The target is a retrotransposon gag domain-containing protein from Sesamum.

Target sequence: MADELPLNLKEPNLPKYDGTTDPQEHLSCFENIALLHRYTAGVKCRVFVNTFTRLAQQWFNQLPSGSIRSFGEFWSLFLHHFASSK

Starting antibody Fv, numbered sequentially along each chain: VH: QVQLVESGPGLVQPSQSLSITCTVSGFSVEYSQIHWVRQSPGKGLEWLGVIGGFDKKLYNAAFISRLSITKDNSKSQVFFKMNSLQPNDTAVYYCDRLSEDGDVFHYWGQGTLVTVSA VL: DVLMTQSPLSLPVSLGDQASISCRSSQTLLDSNGNSNLEWYLQKPGQSPKLLIYKVSNRAYGVPDRFSGSGSGTDFTLKISRVEAEDLGVYYCFQVLNGRLTFGGGTKLEIK

Structure prediction before any mutation:
Amino acid sequence: MADELPLNLKEPNLPKYDGTTDPQEHLSCFENIALLHRYTAGVKCRVFVNTFTRLAQQWFNQLPSGSIRSFGEFWSLFLHHFASSK
Amino acid sequence: QVQLVESGPGLVQPSQSLSITCTVSGFSVEYSQIHWVRQSPGKGLEWLGVIGGFDKKLYNAAFISRLSITKDNSKSQVFFKMNSLQPNDTAVYYCDRLSEDGDVFHYWGQGTLVTVSA
Amino acid sequence: DVLMTQSPLSLPVSLGDQASISCRSSQTLLDSNGNSNLEWYLQKPGQSPKLLIYKVSNRAYGVPDRFSGSGSGTDFTLKISRVEAEDLGVYYCFQVLNGRLTFGGGTKLEIK
């Protein structure tokens, strides 16, 4: 499939994640936006946190300070918590 | 140590396909963007495309009809395929990893020369 | 597509001179987040290109402060305050706008 994104994506309209929907789908959508805008790893972490509401925000707030040192680590923690919470 | 190594065929006949493997070490190909760039005497540096997380891809529009980038996260390999090569596709082909934060350097492979004979 | 035009194509200098290399884009490089992702690379003979400057004016790690980038909109400049022998090679600008990525045609910095 051709992966060309629309030219007119002017501001990222980031879907929010409340902790109850498919976490892999949320992360995949976020990666698409990050690719288009070429976010650095630090920017990815900050923008990803800004998508959180409700249960996702509560989970993030309970993480130990400084426990996330890279987006790869954040990716893993996020999926382990929300994909396995069934 | 971050390292990217391209492995390609060297010589390709006109109208045939090019396949190059980029083998990476020192970082996760699953989470990273891997870009492909070529350099030729006539056109200089040309960006060709990128593959990122969840196999999301962007291709240069001039190449989209004949270019395919895929990867195997478990082997730490990214695969570049380009169809219908002509002599003006002769170039050094690079895979590279762009900066992911303010302190991370952009990393290039050594490149692999691909010659398309007449 | 965004066309990146560099000038001059060749810039002969003496060691110790200032050098200035221009890069112009066919449209503004400001993205939807207010960032301009304009980068500069140096390719020395026989080597892969190496990142010097990202986001117009930020030096990559280990790049000497004699390199500076500036510009906005469509016009961007790389300056070298005092050229050293290790600075010789071909300089490329590179842009990212809405998933469209292009290099400039290059500027060869060489000894007079």
């Amino acid at each position: 499939m051709a992966d060309e994104l629309p030219l007119n994506l002017k501001e990222p309209n980031l879907p929010k994640y409340d902790g109850t929907t498919d976490p892999q789908e949320h992360l995949s959508c976020f990666e698409n936006i990050a690719l288009l805008h070429r976010y650095t790893a630090g920017v990815k972490c900050r923008v990803f946190v800004n998508t959180f509401t409700r249960l996702a925000q509560q989970w993030f707030n309970q993480l130990p300070s400084g426990s996330i040192r890279s987006f790869g680590e954040f990716w893993s923690l996020f999926l382990h918590h929300f994909a396995s919470s069934k | 140590q971050v390292q990217l190594v391209e492995s390609g065929p060297g010589l390709v006949q006109p109208s045939q396909s090019l396949s190059i493997t980029c083998t990476v070490s020192g970082f996760s190909v699953e989470y990273s963007q891997i870009h492909w760039v070529r350099q030729s005497p006539g056109k200089g540096l040309e960006w060709l495309g990128v593959i990122g997380g969840f196999d999301k891809k962007l291709y240069n529009a001039a190449f989209i009809s004949r270019l395919s980038i895929t990867k195997d996260n478990s082997k730490s390999q990214v695969f570049f395929k380009m169809n219908s090569l002509q002599p003006n596709d002769t170039a050094v082909y690079y895979c590279d990893r762009l900066s992911e934060d303010g302190d991370v350097f952009h990393y290039w492979g050594q490149g692999t020369l691909v010659t398309v004979s007449a | 597509d965004v066309l990146m035009t560099q000038s001059p194509l060749s810039l002969p200098v003496s060691l110790g001179d200032q050098a200035s290399i221009s890069c112009r884009s066919s449209q503004t490089l400001l993205d939807s987040n207010g960032n301009s992702n304009l980068e500069w690379y140096l390719q020395k003979p026989g080597q892969s290109p190496k990142l010097l400057i990202y986001k117009v004016s930020n030096r990559a790690y280990g790049v000497p402060d004699r390199f500076s980038g500036s510009g906005s909109g469509t016009d961007f400049t790389l300056k070298i305050s005092r050229v050293e022998a290790e600075d010789l090679g071909v300089y490329y600008c590179f842009q990212v706008l809405n998933g469209r990525l292009t290099f400039g045609g290059g500027t060869k910095l060489e000894i007079k």

Every structure and effect on binding described here comes from a computational model, not from measurement.

## Heavy Leu98

What happens when heavy Leu98, in CDR-H3, is mutated to Asp?

The mutation is predicted to be beneficial. The starting antibody cannot be placed reliably on the target, whereas Asp98 rests against target Thr40 and hydrogen bonds to the backbone of Ala41. That bond, which a leucine side chain cannot make, may anchor the loop. This variant becomes the parent sequence.

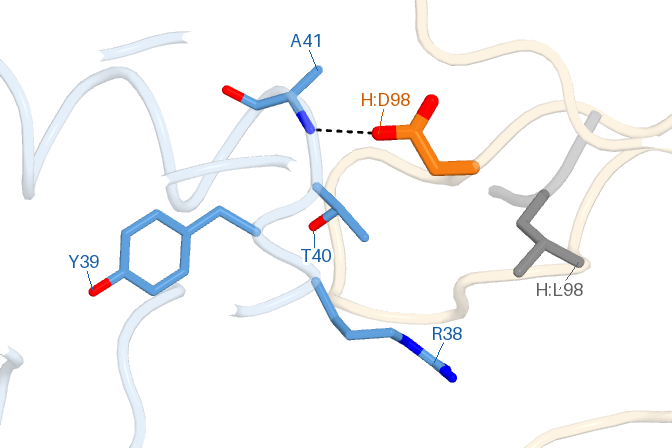
Heavy Leu98 to Asp, with the old side chain gray, the new one orange, and target Arg38 through Ala41 blue. These views use one predicted model apiece and draw its polar contacts as dashes; the text goes by what most predictions agree on, which may be fewer bonds.

## Heavy Gln33

How does heavy Gln33 to Asp, in CDR-H1, fare?

It is predicted to be neutral, so the parent sequence stays. Gln33 touches target Leu35 and hydrogen bonds to the backbone of Tyr39. In a shifted pose, Asp forms a salt bridge with target Lys44 but sits near the negative Glu31. Gains and losses appear to cancel.

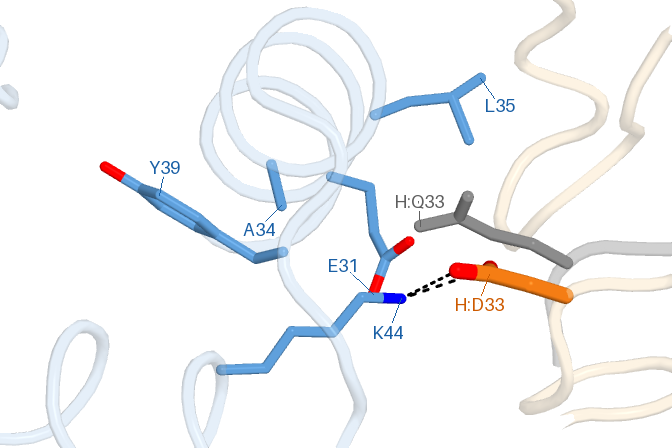
Heavy Gln33 to Asp beside target Glu31, Leu35, Tyr39 and Lys44.

## Heavy Asp103 and light Asn37

What follows from pairing heavy Asp103 to Ala with light Asn37 to Arg?

The pair is predicted to be beneficial and is kept. The pose shifts, with heavy position 103 still only grazing target Thr40. In CDR-L1, Asn37 has no lasting contact, but the longer Arg hydrogen bonds to the backbones of target His37 and Arg38 and lies against Arg38. This is a plausible source of the gain, though neither mutation is tested alone.

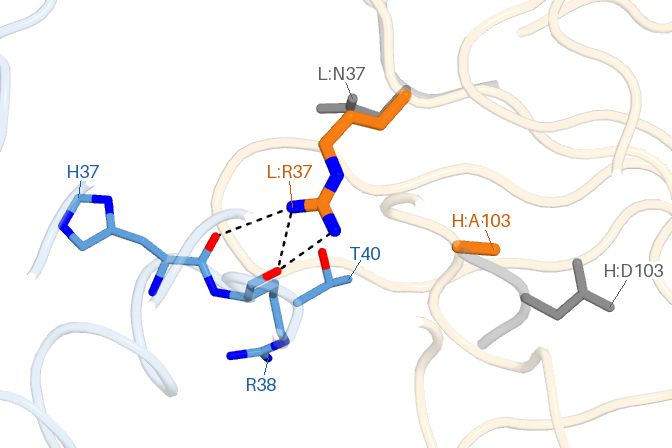
Light Asn37 to Arg and heavy Asp103 to Ala near target His37, Arg38 and Thr40, with the old binder laid onto the new pose.

## Heavy Glu100 and Val104

What do heavy Glu100 to Asp and Val104 to Thr do to CDR-H3?

Together they are predicted to be deleterious and are dropped. Both positions are peripheral: Asp100 gives up a faint contact with target Ser70, and Thr104 one with Thr40. Light Arg37 also loses its bond to target His37, so the cost may be indirect.

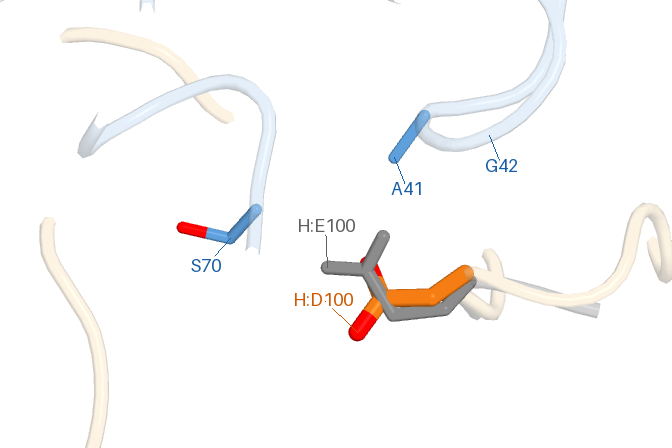
Heavy Glu100 to Asp with target Ala41, Gly42 and Ser70.

## Heavy Gly53

What is the effect of heavy Gly53 to Ala in CDR-H2?

This mutation is predicted to be beneficial and joins the parent sequence. The backbone hydrogen bond to target Glu31 survives, and the added methyl group nestles against Glu31 and Trp75. Filling that space seems to outweigh heavy Phe54 losing touch with target Glu31.

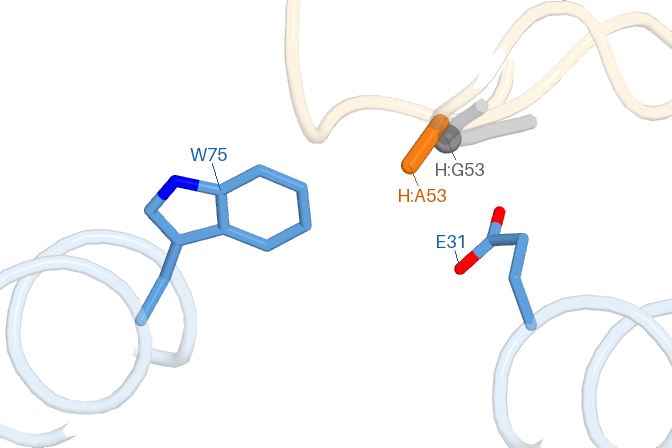
Heavy Gly53 to Ala beside target Glu31 and Trp75.

## Heavy Gln33, Lys56, Ser99 and Glu100

How does a variant with heavy Gln33 to Asn, Lys56 to Val, Ser99 to Asp and Glu100 to Asp compare?

It is predicted to be strongly deleterious, and no reliable pose remains. In the parent sequence, which stays, Lys56 of CDR-H2 hydrogen bonds to target Ser28 and lies along Glu31 and Asn32, while heavy Gln33 reaches the target backbone. Shorter side chains might break these links, but no single mutation can be blamed.

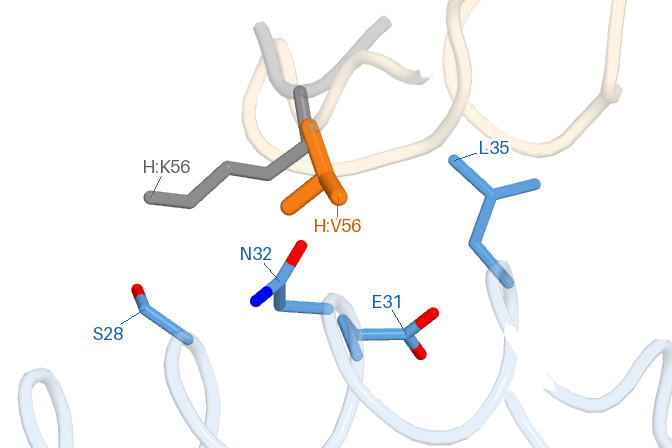
Heavy Lys56 to Val with target Ser28, Glu31, Asn32 and Leu35.

## Heavy Tyr31, Gly52, Lys56 and light Gly99

What about heavy Tyr31 to Pro, Gly52 to Lys and Lys56 to Arg, plus light Gly99 to Leu?

The set is predicted to be strongly deleterious and is discarded, its pose uncertain. It removes the heavy Tyr31 ring from target Gly72 and Trp75. It also enlarges heavy Gly52, near target Glu31 and Leu35, and light Gly99, whose backbone bonds to target Arg38. Lost packing and crowding are both possible causes.

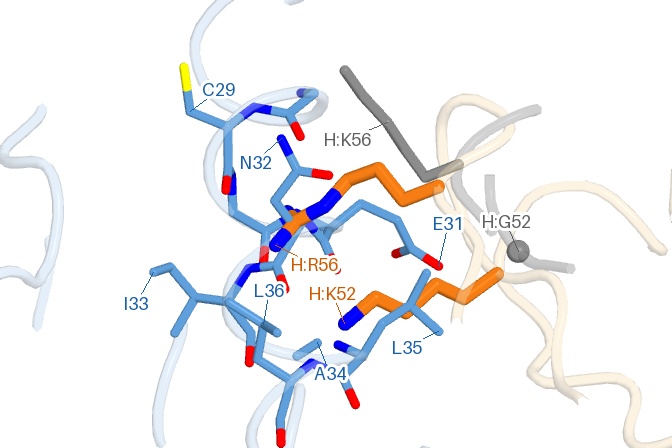
Heavy Lys56 to Arg and Gly52 to Lys, laid onto the earlier pose beside target Ser28 through Leu36.

## Heavy Gln33 and Lys56

What if heavy Gln33 to Asp accompanies heavy Lys56 to Val?

This variant is predicted to be strongly deleterious and is not kept. Asp33 again meets both target Lys44 and Glu31. Val56 touches target Glu31, Asn32 and Leu35 but cannot replace lysine's hydrogen bond to Ser28. Since Asp33 alone is neutral in an earlier parent sequence, suspicion falls on the valine.

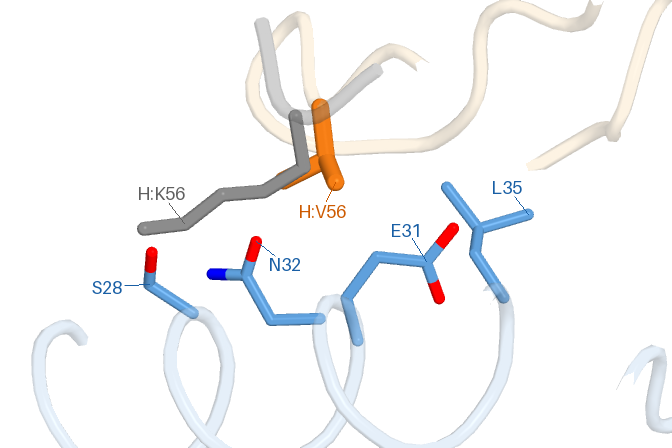
Heavy Lys56 to Val near target Ser28, Glu31, Asn32 and Leu35.

## Heavy Val104

What does heavy Val104 to Thr do alone?

It is predicted to be strongly deleterious, so valine stays. Either residue only brushes target Thr40, which does not explain the result. Elsewhere, heavy Glu30 leaves target Trp75, and light Arg37 loses its bond to target His37 and its packing against Arg38. Valine may help hold the loops in position.

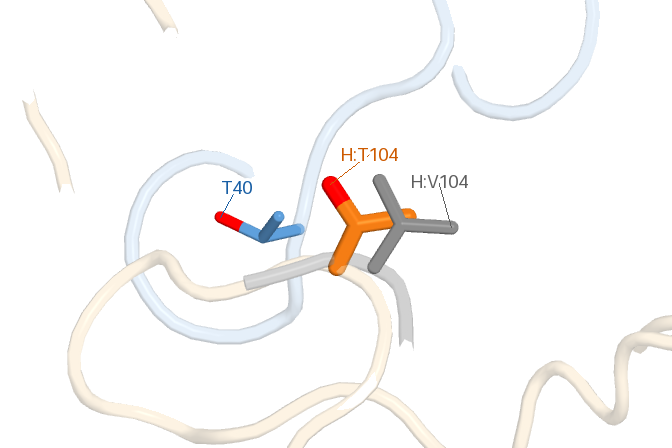
Heavy Val104 to Thr with target Thr40.

## Heavy Lys56 and Gly102

How do heavy Lys56 to Val and Gly102 to Thr fare together?

The pair is predicted to be strongly deleterious and is set aside. The bond to target Ser28 again disappears, and Thr102 finds no steady partner. The pose shifts, costing heavy Ala53 its bond to target Glu31 and heavy Asp98 its packing against target Thr40. New polar contacts with target Arg38 apparently fail to compensate.

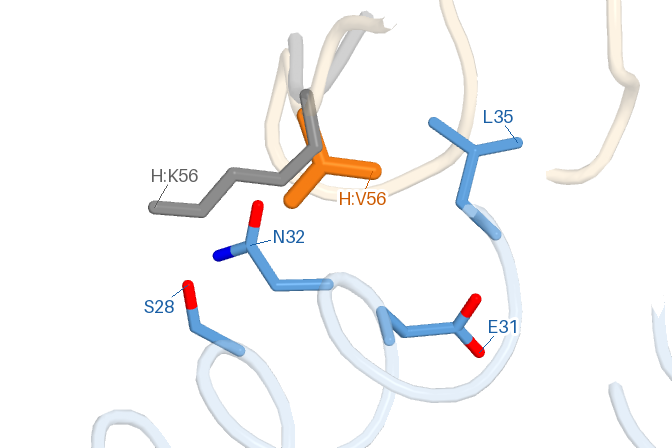
Heavy Lys56 to Val alongside target Ser28, Glu31, Asn32 and Leu35.

## Heavy Val29, Ser32, Glu100 and Gly102

What comes of heavy Val29 to Leu, Ser32 to Ala, Glu100 to Asp and Gly102 to Thr?

The combination is predicted to be beneficial, and all four enter the parent sequence. The two CDR-H1 positions make no lasting target contact before or after. Asp100 leaves target Ser70, and Thr102 skims target Thr40, Val43 and Arg46. Meanwhile, heavy Ser99 gains a backbone hydrogen bond with target Ala41, and heavy framework residues Ala61 and Ile64 meet target Glu4 and Asp3, respectively. The gain may reflect subtle loop adjustments and cannot be assigned to one mutation.

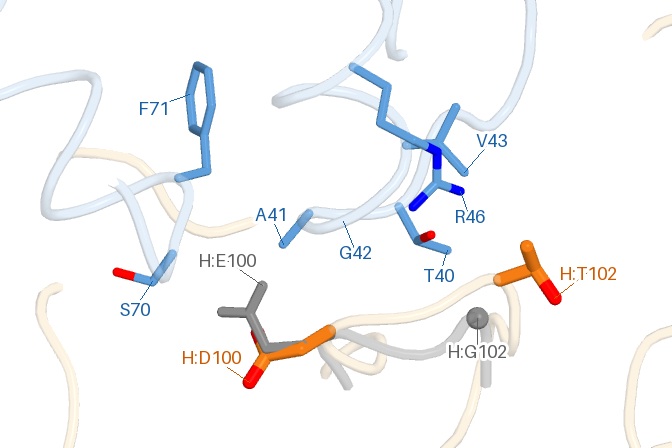
Heavy Glu100 to Asp and Gly102 to Thr near target Thr40 through Val43, Arg46 and Ser70.

## Heavy Asp98

What happens with heavy Asp98 to Ser?

The mutation is predicted to be strongly deleterious, and Asp is retained. Serine loses the contacts with target Thr40 and Ala41, although the heavy Asp100 backbone now bonds to both. Aspartate probably offers a combination of reach and hydrogen bonding that neither serine nor leucine provides.

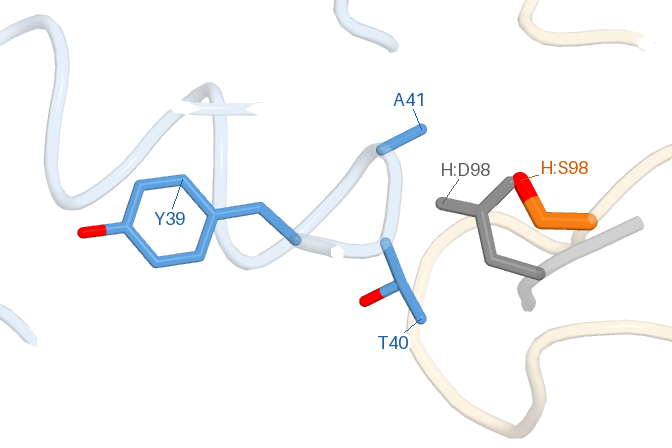
Heavy Asp98 to Ser beside target Tyr39, Thr40 and Ala41.

## Heavy Ala53 and Thr102

How does the design respond to heavy Ala53 to Lys with Thr102 to Ser?

The variant is predicted to be strongly deleterious and is dropped, having no dependable pose. Lysine may be too large for alanine's niche against target Glu31 and Trp75, though a contribution from the peripheral Ser102 cannot be excluded.

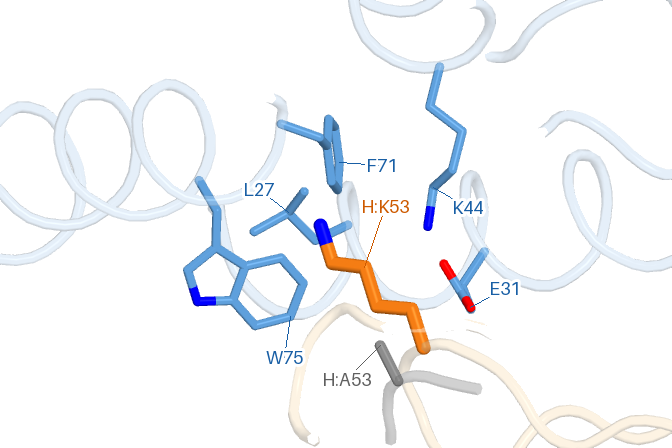
Heavy Ala53 to Lys, laid onto the earlier pose among target Leu27, Glu31, Lys44, Phe71 and Trp75.

## Light Asn98 and Arg100

What do light Asn98 to Asp and Arg100 to Lys do in CDR-L3?

They are predicted to be deleterious, leaving the parent sequence unchanged. Asn98 touches target Leu9, while Arg100 bonds to the backbone of target Pro6 and rests against Leu7. Neither replacement keeps a steady contact, suggesting that similar size or charge is not enough here.

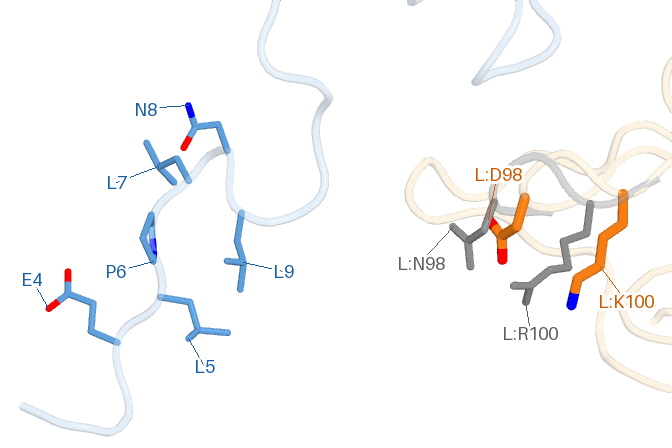
Light Asn98 to Asp and Arg100 to Lys with target Glu4 through Leu9.

## Heavy Val50

What is the outcome of heavy Val50 to Tyr in CDR-H2?

It is predicted to be strongly deleterious and is rejected. Valine sits against target Leu35, whereas with tyrosine the model cannot settle on a pose. The large ring probably does not fit.

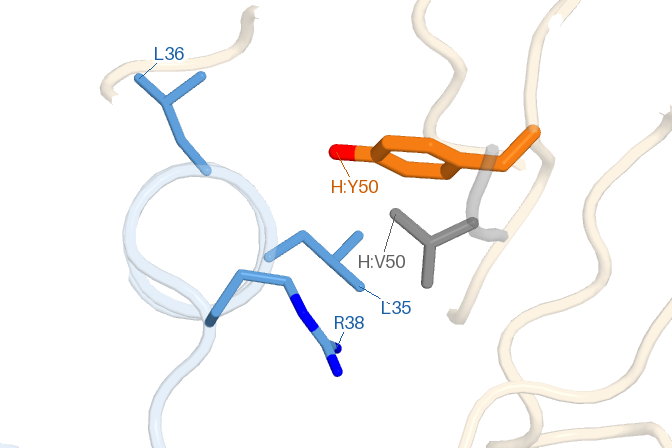
Heavy Val50 to Tyr near target Leu35, Leu36 and Arg38.

## Heavy Phe54, Lys56, Asp98 and light Gly99

What results from heavy Phe54 to Tyr, Lys56 to Tyr and Asp98 to Gly, with light Gly99 to Ile?

This set is predicted to be strongly deleterious and is not adopted. No trustworthy pose emerges. The mutations remove the side chains bonding to target Ser28 and Ala41, alter the ring against target Leu27 and Trp75, and add bulk near target Arg38. Any of these could contribute.

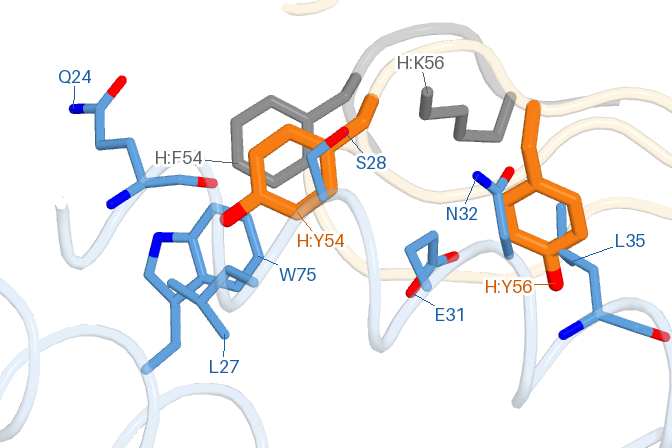
Heavy Phe54 to Tyr and Lys56 to Tyr, laid onto the earlier pose near target Leu27, Ser28, Glu31, Asn32 and Trp75.

## Heavy Asp100 and light Arg37

How do heavy Asp100 to Glu and light Arg37 to Leu compare with the parent sequence?

The pair is predicted to be strongly deleterious and is discarded. Glu100 regains target Ser70 and adds a backbone bond with Gly42, but Leu37 keeps none of arginine's contacts with target His37 and Arg38. That loss is a likely cause, though heavy Leu58 and Ile64 also lose contacts.

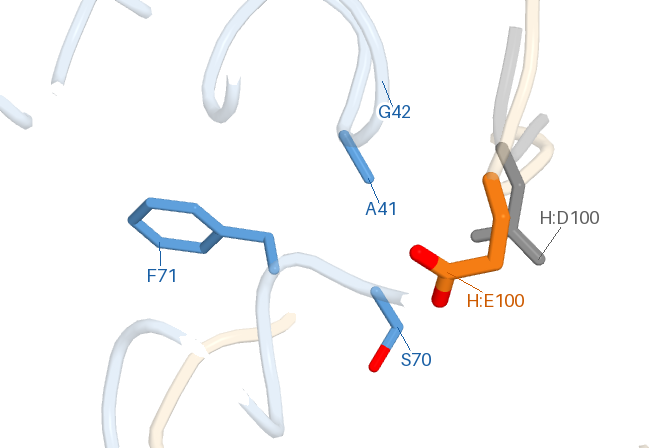
Heavy Asp100 to Glu with target Ala41, Gly42, Ser70 and Phe71.

## What the predictions favor

The best design carries heavy Val29 to Leu, Ser32 to Ala, Gly53 to Ala, Leu98 to Asp, Glu100 to Asp, Gly102 to Thr and Asp103 to Ala, plus light Asn37 to Arg. It is predicted to be far better than the start, with moderate confidence in its interface.

Its sequence: VH: QVQLVESGPGLVQPSQSLSITCTVSGFSLEYAQIHWVRQSPGKGLEWLGVIGAFDKKLYNAAFISRLSITKDNSKSQVFFKMNSLQPNDTAVYYCDRDSDDTAVFHYWGQGTLVTVSA VL: DVLMTQSPLSLPVSLGDQASISCRSSQTLLDSNGNSRLEWYLQKPGQSPKLLIYKVSNRAYGVPDRFSGSGSGTDFTLKISRVEAEDLGVYYCFQVLNGRLTFGGGTKLEIK

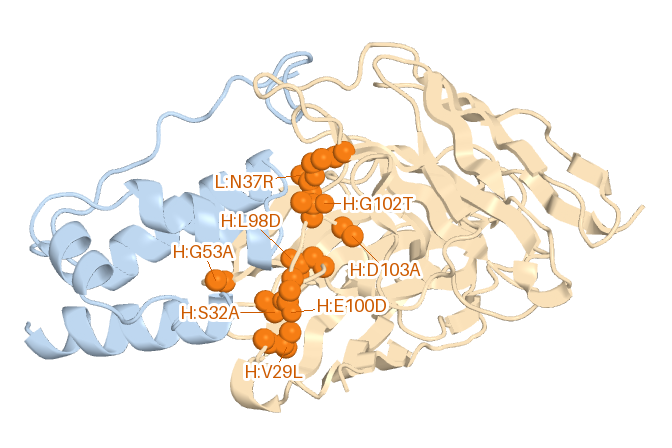
The final complex, with the target pale blue, the binder pale orange and the mutated side chains as orange spheres.

The predictions favor hydrogen bonds to the target backbone from His37 to Ala41, supplied by Asp at heavy 98 and, on less direct evidence, Arg at light 37. Against target Glu31, Leu35 and Trp75, they favor compact nonpolar residues at heavy 50 and 53. Around these, the modelled interface uses the rings of heavy Tyr31 and Phe54 and the long hydrogen bond donors heavy Lys56 and light Arg100.

They disfavor Tyr at heavy 50, Ser or Leu at heavy 98, and Thr at heavy 104, even though that position hardly meets the target. Variants with several mutations also caution against replacing heavy Lys56 or adding bulk at heavy 52, heavy 53 or light 99.